User: The target is a general stress protein from Acetobacteraceae.

Target sequence: MPETRSDAEAKRKVWEMVKDVEVTMMVTEGGDGHLRGRPMRAVNKEFDGVLWFFASAGSAVTDETRADGRVLLAYSDPSSQNYVSISGTATVVRDQAKQKALWSEPMRVWFPGGAEDPKIELIRVECEGAEYWDSPSSTLVHAYGYLKAVTTGEPPHPGENDKVDFSKKAG

Starting minibinder sequence: SREREEIRRRLEELLPRYRENLEKYKDRYSEKTKNLLRRQIAELEQAIEEGIPNFDEFRDFASYLFAGFYAHPLKDFAAQ

Predicted structure:
Amino acid sequence: MPETRSDAEAKRKVWEMVKDVEVTMMVTEGGDGHLRGRPMRAVNKEFDGVLWFFASAGSAVTDETRADGRVLLAYSDPSSQNYVSISGTATVVRDQAKQKALWSEPMRVWFPGGAEDPKIELIRVECEGAEYWDSPSSTLVHAYGYLKAVTTGEPPHPGENDKVDFSKKAG
Amino acid sequence: SREREEIRRRLEELLPRYRENLEKYKDRYSEKTKNLLRRQIAELEQAIEEGIPNFDEFRDFASYLFAGFYAHPLKDFAAQ
């Protein structure tokens, strides 16, 4: 069986759930021994294992990320009972080409200079692992996954706790 | 203190930008986004007028304003 198809399916599943929930609590270590979280939204148009966030220079999240790049992205949507936990390494990046590619006009409230606003700093999260929990009552998602496993010979992944390890692929 | 005054000034800069954005893109935003923006604007006005009651809670409040205004308007702009 092609491992590429299985891995691409796992990435698509994670990305679908991330897009559906949209807002993550990005959790970082605050330097004082406490974990701190704040809501963030990835600005990706597609997912290749990296999530991108706009942040302001001098903000707590950029300072904490520079001090310790370990990050947890917690996605929770109780209305759909979808939850995703993504672990990764975050770095603060200033990349004008990426900023322009990801820019959207509502961001101008925070960055009045536009995509080239000098206060913009990107947070690049390289995703290293993900776990997700589907609603057990989401019968269509379970049925699709079960049917695909039966037709392909792969065991079905129950929707309650599937895990994805991105680090095995990147090498 | 000095930190509270700086945060107040930052909020006062954001309020007219919030209003301008809501007016400029009201036909692009969903009703959910417009309602969230109206609520956030009213909360910002109240916080500026009545004072920010707790600095630690304000750090959380500022994060709430960022996520709400940032996340939902971007979703509406990305939708087809």

Reply: All structures here are modelled, and every effect on binding is a prediction rather than a measurement.

User: The first trial is L14->F in binder helix 1, where the leucine only grazes target V109 and W110. Would it help or hurt the predicted interaction?

Reply: Hurt. The variant has no reliable bound pose, so its contacts are unknown. A rigid ring may be too bulky here. The starting design remains the baseline.

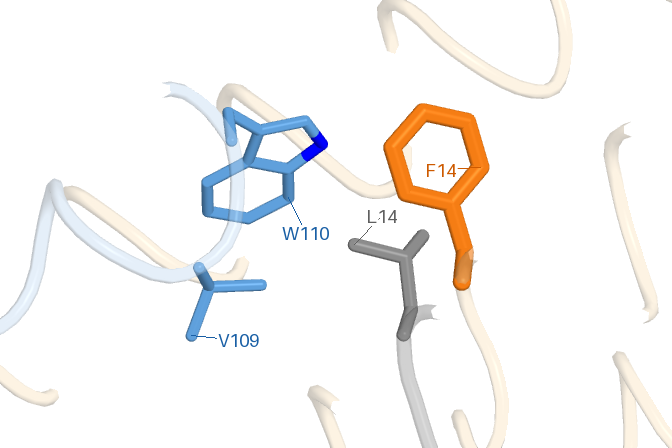
L14->F beside target V109 and W110, with the old side chain gray, the new one orange and target residues blue. Throughout, dashed lines are the polar contacts of just the one model drawn; the text counts only contacts that most of the models share.

User: Binder F66, in helix 3, rests against target W110. Claim: the F66->K variant is a better predicted binder than the baseline. Agree or disagree?

Reply: Disagree; it is predicted to bind worse. It cannot be placed on the target with confidence. Lysine probably brings a charge to a spot that prefers nonpolar contact with the tryptophan.

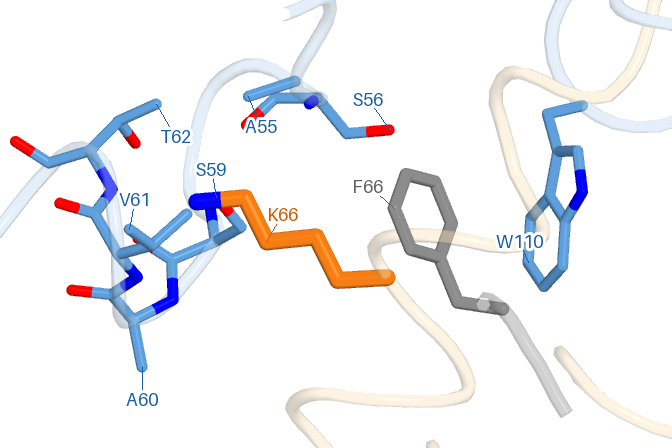
F66->K in superimposed designs, with target S56, S59, A60 and W110 among the surrounding residues.

User: Binder L74, in helix 3, touches target R41, P106 and M107. Is predicted binding preserved with L74->F?

Reply: No, it's reduced. No dependable pose emerges. Both side chains are hydrophobic, so the likely problem is the ring's size or flat shape.

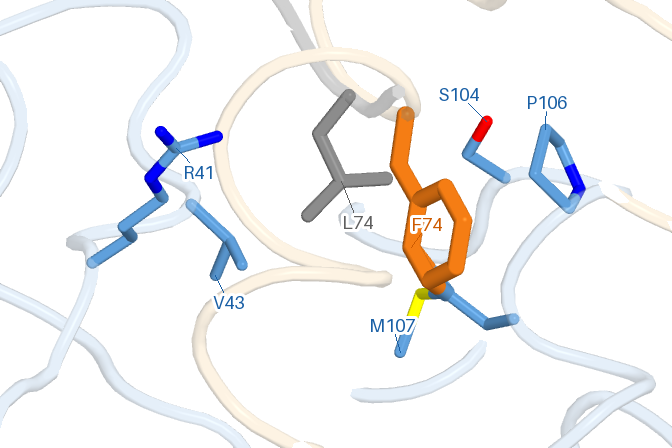
L74->F with target R41, V43, S104, P106 and M107.

User: Binder R17, in helix 1, hydrogen-bonds to the backbone of target V109 and lies against V109 and P112. Binder L65, in helix 3, has no steady target contact. After R17->Y + L65->V, is the binder expected to attach better?

Reply: No, it is expected to attach less well. Its placement is uncertain. Losing arginine's hydrogen bond could matter, as could valine's lower preference for helices, but the pair cannot separate these effects.

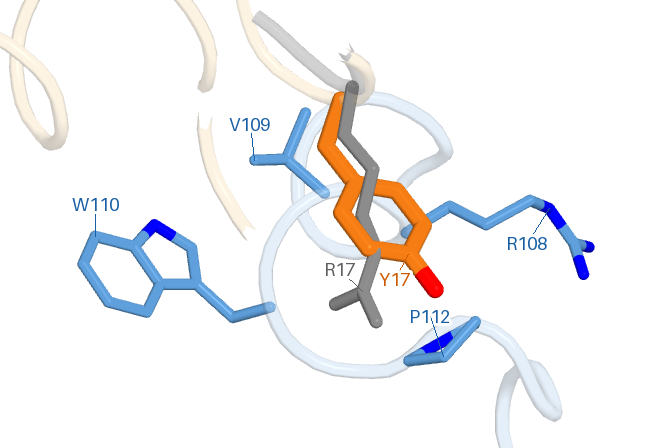
R17->Y in superimposed designs, near target R108, V109, W110 and P112.

User: Binder R59, in helix 3, makes no consistent contact with the target. Should I expect R59->E to leave binding intact, or change it?

Reply: Change it, for the better, in the prediction. E59 meets target S59, while binder Y18, A62 and L65 all gain contact with target W110. Reversing the charge may let the binder settle more closely around that tryptophan. This variant becomes the baseline.

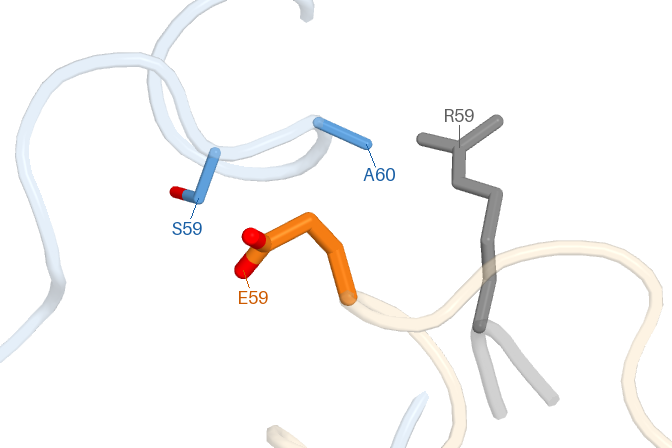
R59->E in superimposed designs, beside target S59 and A60.

User: In this baseline, binder Y64 in helix 3 leans on target P39. Would Y64->E help or hurt?

Reply: Hurt, and the predicted loss is large. The variant finds no convincing position on the target. Aromatic rings sit well against proline, and a charged glutamate is probably a poor substitute for that surface.

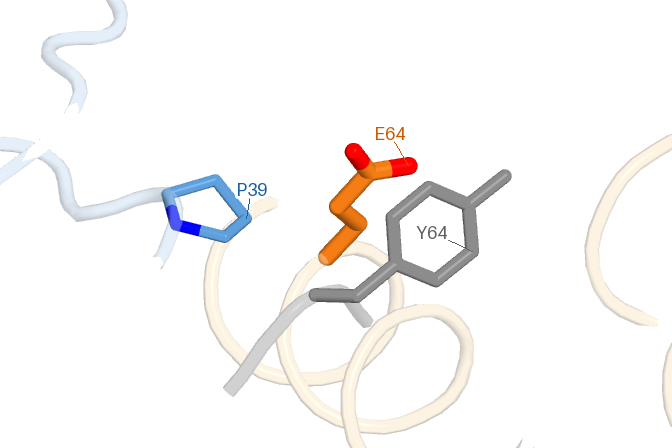
Y64->E in superimposed designs, next to target P39.

User: Binder L14 now sits against target V109 and W110, while binder R17 keeps its hydrogen bond to target V109 and its contacts with V109 and P112. Claim: L14->A + R17->H improves predicted binding. Agree or disagree?

Reply: Disagree; the computed binding is worse. There is no trustworthy pose to inspect. Alanine may leave a gap, and histidine may fall short of the target backbone, though either replacement could be responsible.

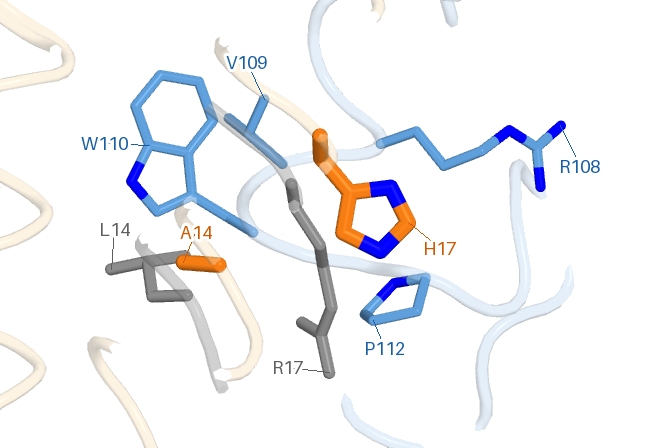
L14->A + R17->H with target R108, V109, W110 and P112.

User: L14->Y + R17->L replaces the same binder pair, which covers target V109, W110 and P112. Is binding preserved?

Reply: No, predicted binding is reduced. Again the bound arrangement is unresolved. Leucine's side chain cannot make arginine's hydrogen bond, and tyrosine may crowd position 14, as suspected for phenylalanine. Neither effect is isolated, and the baseline still carries only R59->E.

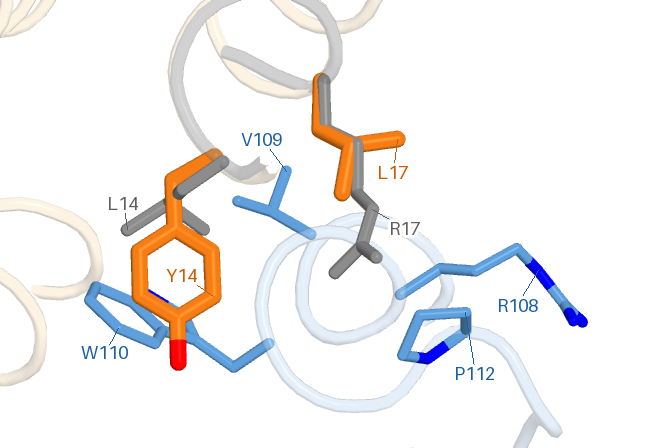
L14->Y + R17->L with target R108, V109, W110 and P112.

User: In binder helix 3, Y70 contacts target R41, F54 and M107, and P73 just brushes target P106. Could you say whether the binder attaches better after Y70->F + P73->T?

Reply: Yes, it is predicted to attach far better. F70 nestles against target V43, M107 and W110, and T73 rests on target P106. Binder E59 also gains a hydrogen bond to the backbone of target A60.

Removing tyrosine's hydroxyl may suit this largely nonpolar patch. Removing proline, which lacks the backbone NH used in helical hydrogen bonds, may relax the helix. The credit cannot be divided, and both replacements enter the baseline.

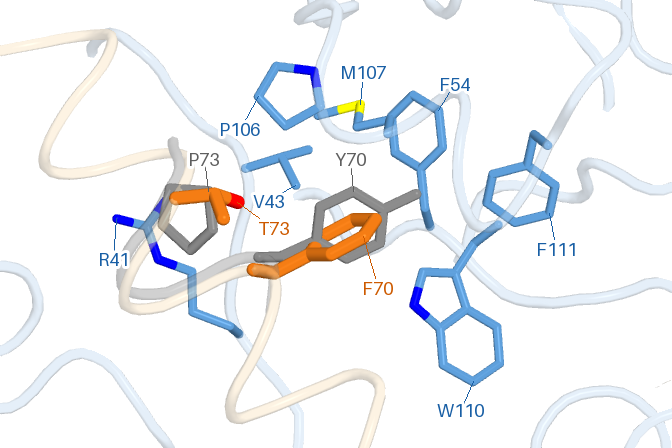
Y70->F + P73->T with target R41, V43, F54, P106, M107, W110 and F111.

User: Binder L74 still touches target R41, P106 and M107. Should I expect L74->E to leave binding intact, or change it?

Reply: Expect a change for the worse. E74 hydrogen-bonds to target S104, but leucine's contacts disappear, and binder F70 loses target W110. The polar bond apparently does not repay the lost packing.

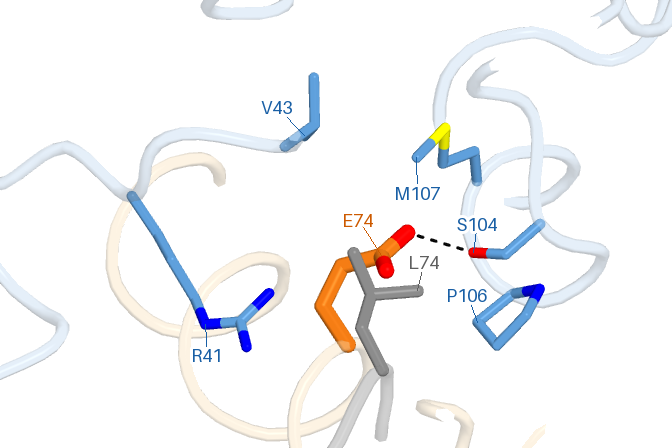
L74->E among target R41, V43, S104, P106 and M107.

User: Binder L65 now lies against target W110. Would L65->I help or hurt?

Reply: Hurt, according to the prediction. I65 still reaches W110, but binder E59 loses its hydrogen bond to target A60. Isoleucine branches closer to the backbone than leucine, which might shift how the helix sits.

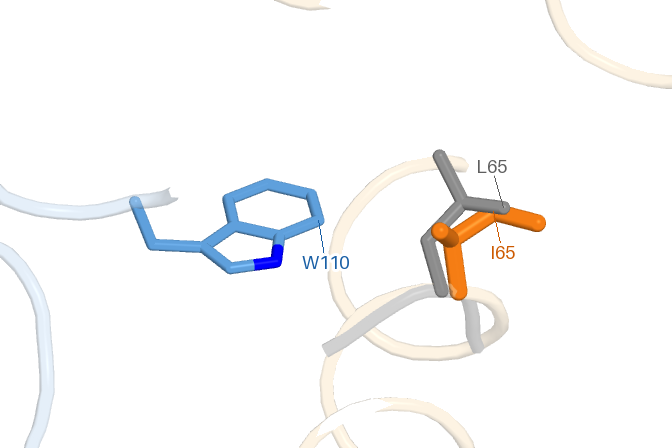
L65->I beside target W110.

User: Binder Y18, in helix 1, contacts target V109 and W110 and hydrogen-bonds to W110. Binder E59 touches target S59 and A60, bonding to the A60 backbone. Claim: Y18->L + E59->D makes a better binder than the baseline. Agree or disagree?

Reply: Disagree; modelled binding is worse. L18 keeps only target V109, and D59 only target S59. Both hydrogen bonds vanish, and binder A62 loses target W110. Shorter reach at either position, or the missing tyrosine hydroxyl, could explain the decline.

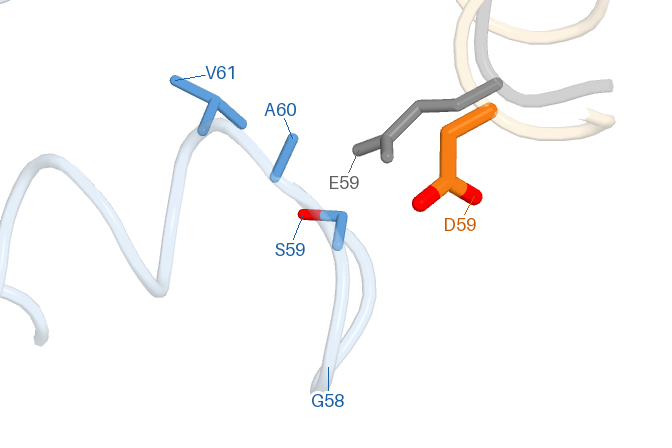
E59->D near target G58, S59, A60 and V61.

User: Binder A62, in helix 3, is tucked against target W110. Is predicted binding preserved with A62->Y?

Reply: No, it's reduced. Y62 also touches W110, but binder Y18 no longer hydrogen-bonds to that tryptophan. The larger side chain probably disturbs its neighbours' fit.

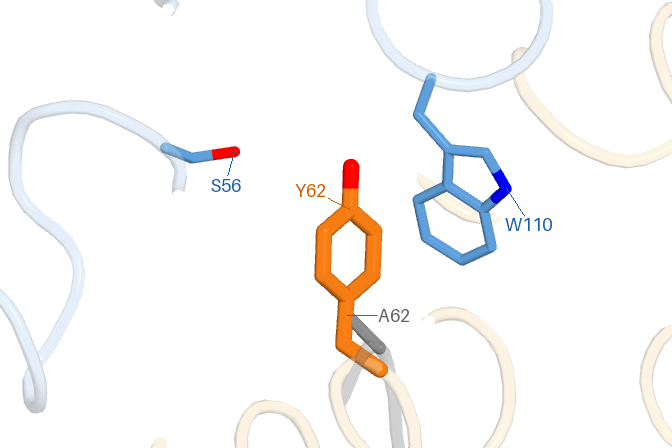
A62->Y with target S56 and W110.

User: Binder F66 now contacts target F54, W110 and F111. After F66->M, does the binder attach better than before?

Reply: Yes, it is predicted to attach better. M66 keeps target W110 and F111 but gives up F54, and binder F70 loses target W110. In exchange, binder S63 reaches target R38, and binder A67 reaches target V23 and M40. Flexible and still nonpolar, methionine may let the neighbouring part of the helix sit closer. It joins the baseline.

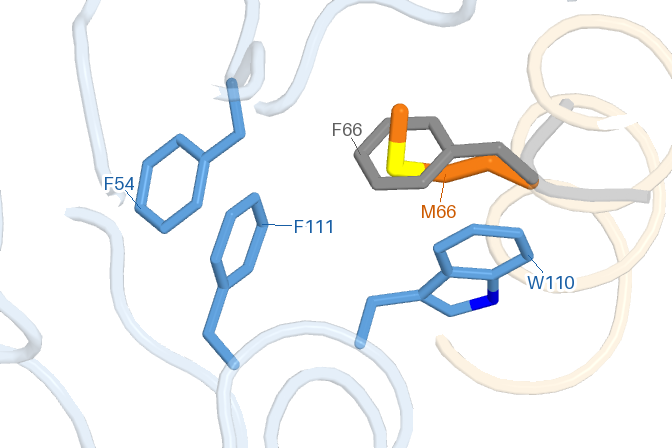
F66->M with target F54, W110 and F111.

User: In this baseline, binder E59 touches only target S59. Should I expect E59->H to leave binding intact, or change it?

Reply: Change it, with a large predicted loss. The variant has no credible bound pose. Together with the arginine comparison, this suggests a preference for negative charge here, although the S59 contact alone does not explain so large an effect.

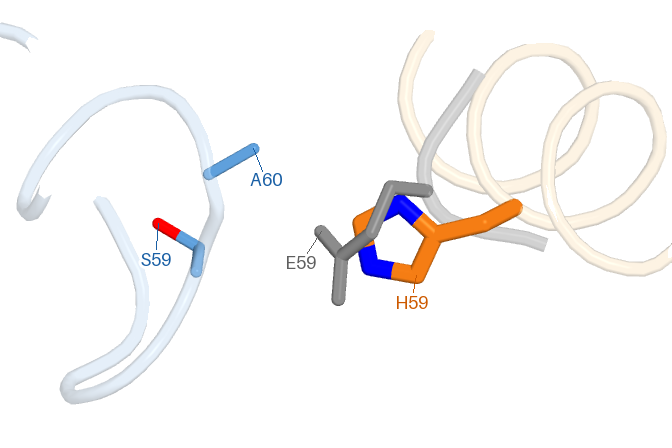
E59->H in superimposed designs, near target S59 and A60.

User: Which design comes out best overall?

Reply: The one carrying R59->E + F66->M + Y70->F + P73->T. It is predicted to bind far better than the start, with a confidently modelled interface.

Its sequence: SREREEIRRRLEELLPRYRENLEKYKDRYSEKTKNLLRRQIAELEQAIEEGIPNFDEFEDFASYLMAGFFAHTLKDFAAQ

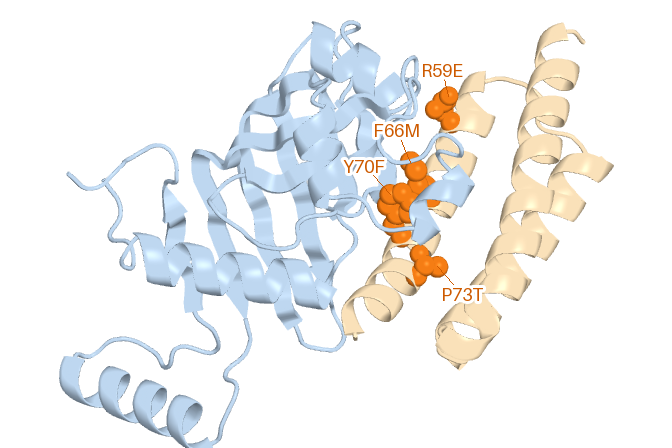
The whole final complex, with the target pale blue, the binder pale orange and side chains that differ from the start as orange spheres.

User: What does this target want from a binder?

Reply: The predictions favor a close, mostly nonpolar fit around target P106, M107, V109 and W110. Binder L14, Y18, A62, L65, M66 and F69 surround the tryptophan, while F70, T73, L74 and F77 cover target P106 and M107. Among the residues compared, the preferences are small alanine at binder position 62, flexible methionine at 66, leucine at 14, 65 and 74, and F70 with T73 as a pair. Tyrosine is strongly favored over glutamate at 64.

Polar contacts complete the modelled interface. Binder R17 hydrogen-bonds to the target V109 backbone and binder Y18 to target W110, though neither is replaced on its own. Glutamate is favored at binder position 59, beside target S59. Binder K75 forms a salt bridge with target E22, whose importance no trial tests.

The predictions argue against lysine at binder position 66, glutamate at 64 or 74, aromatic bulk at 14, 62 or 74, isoleucine at 65, and arginine or histidine at 59.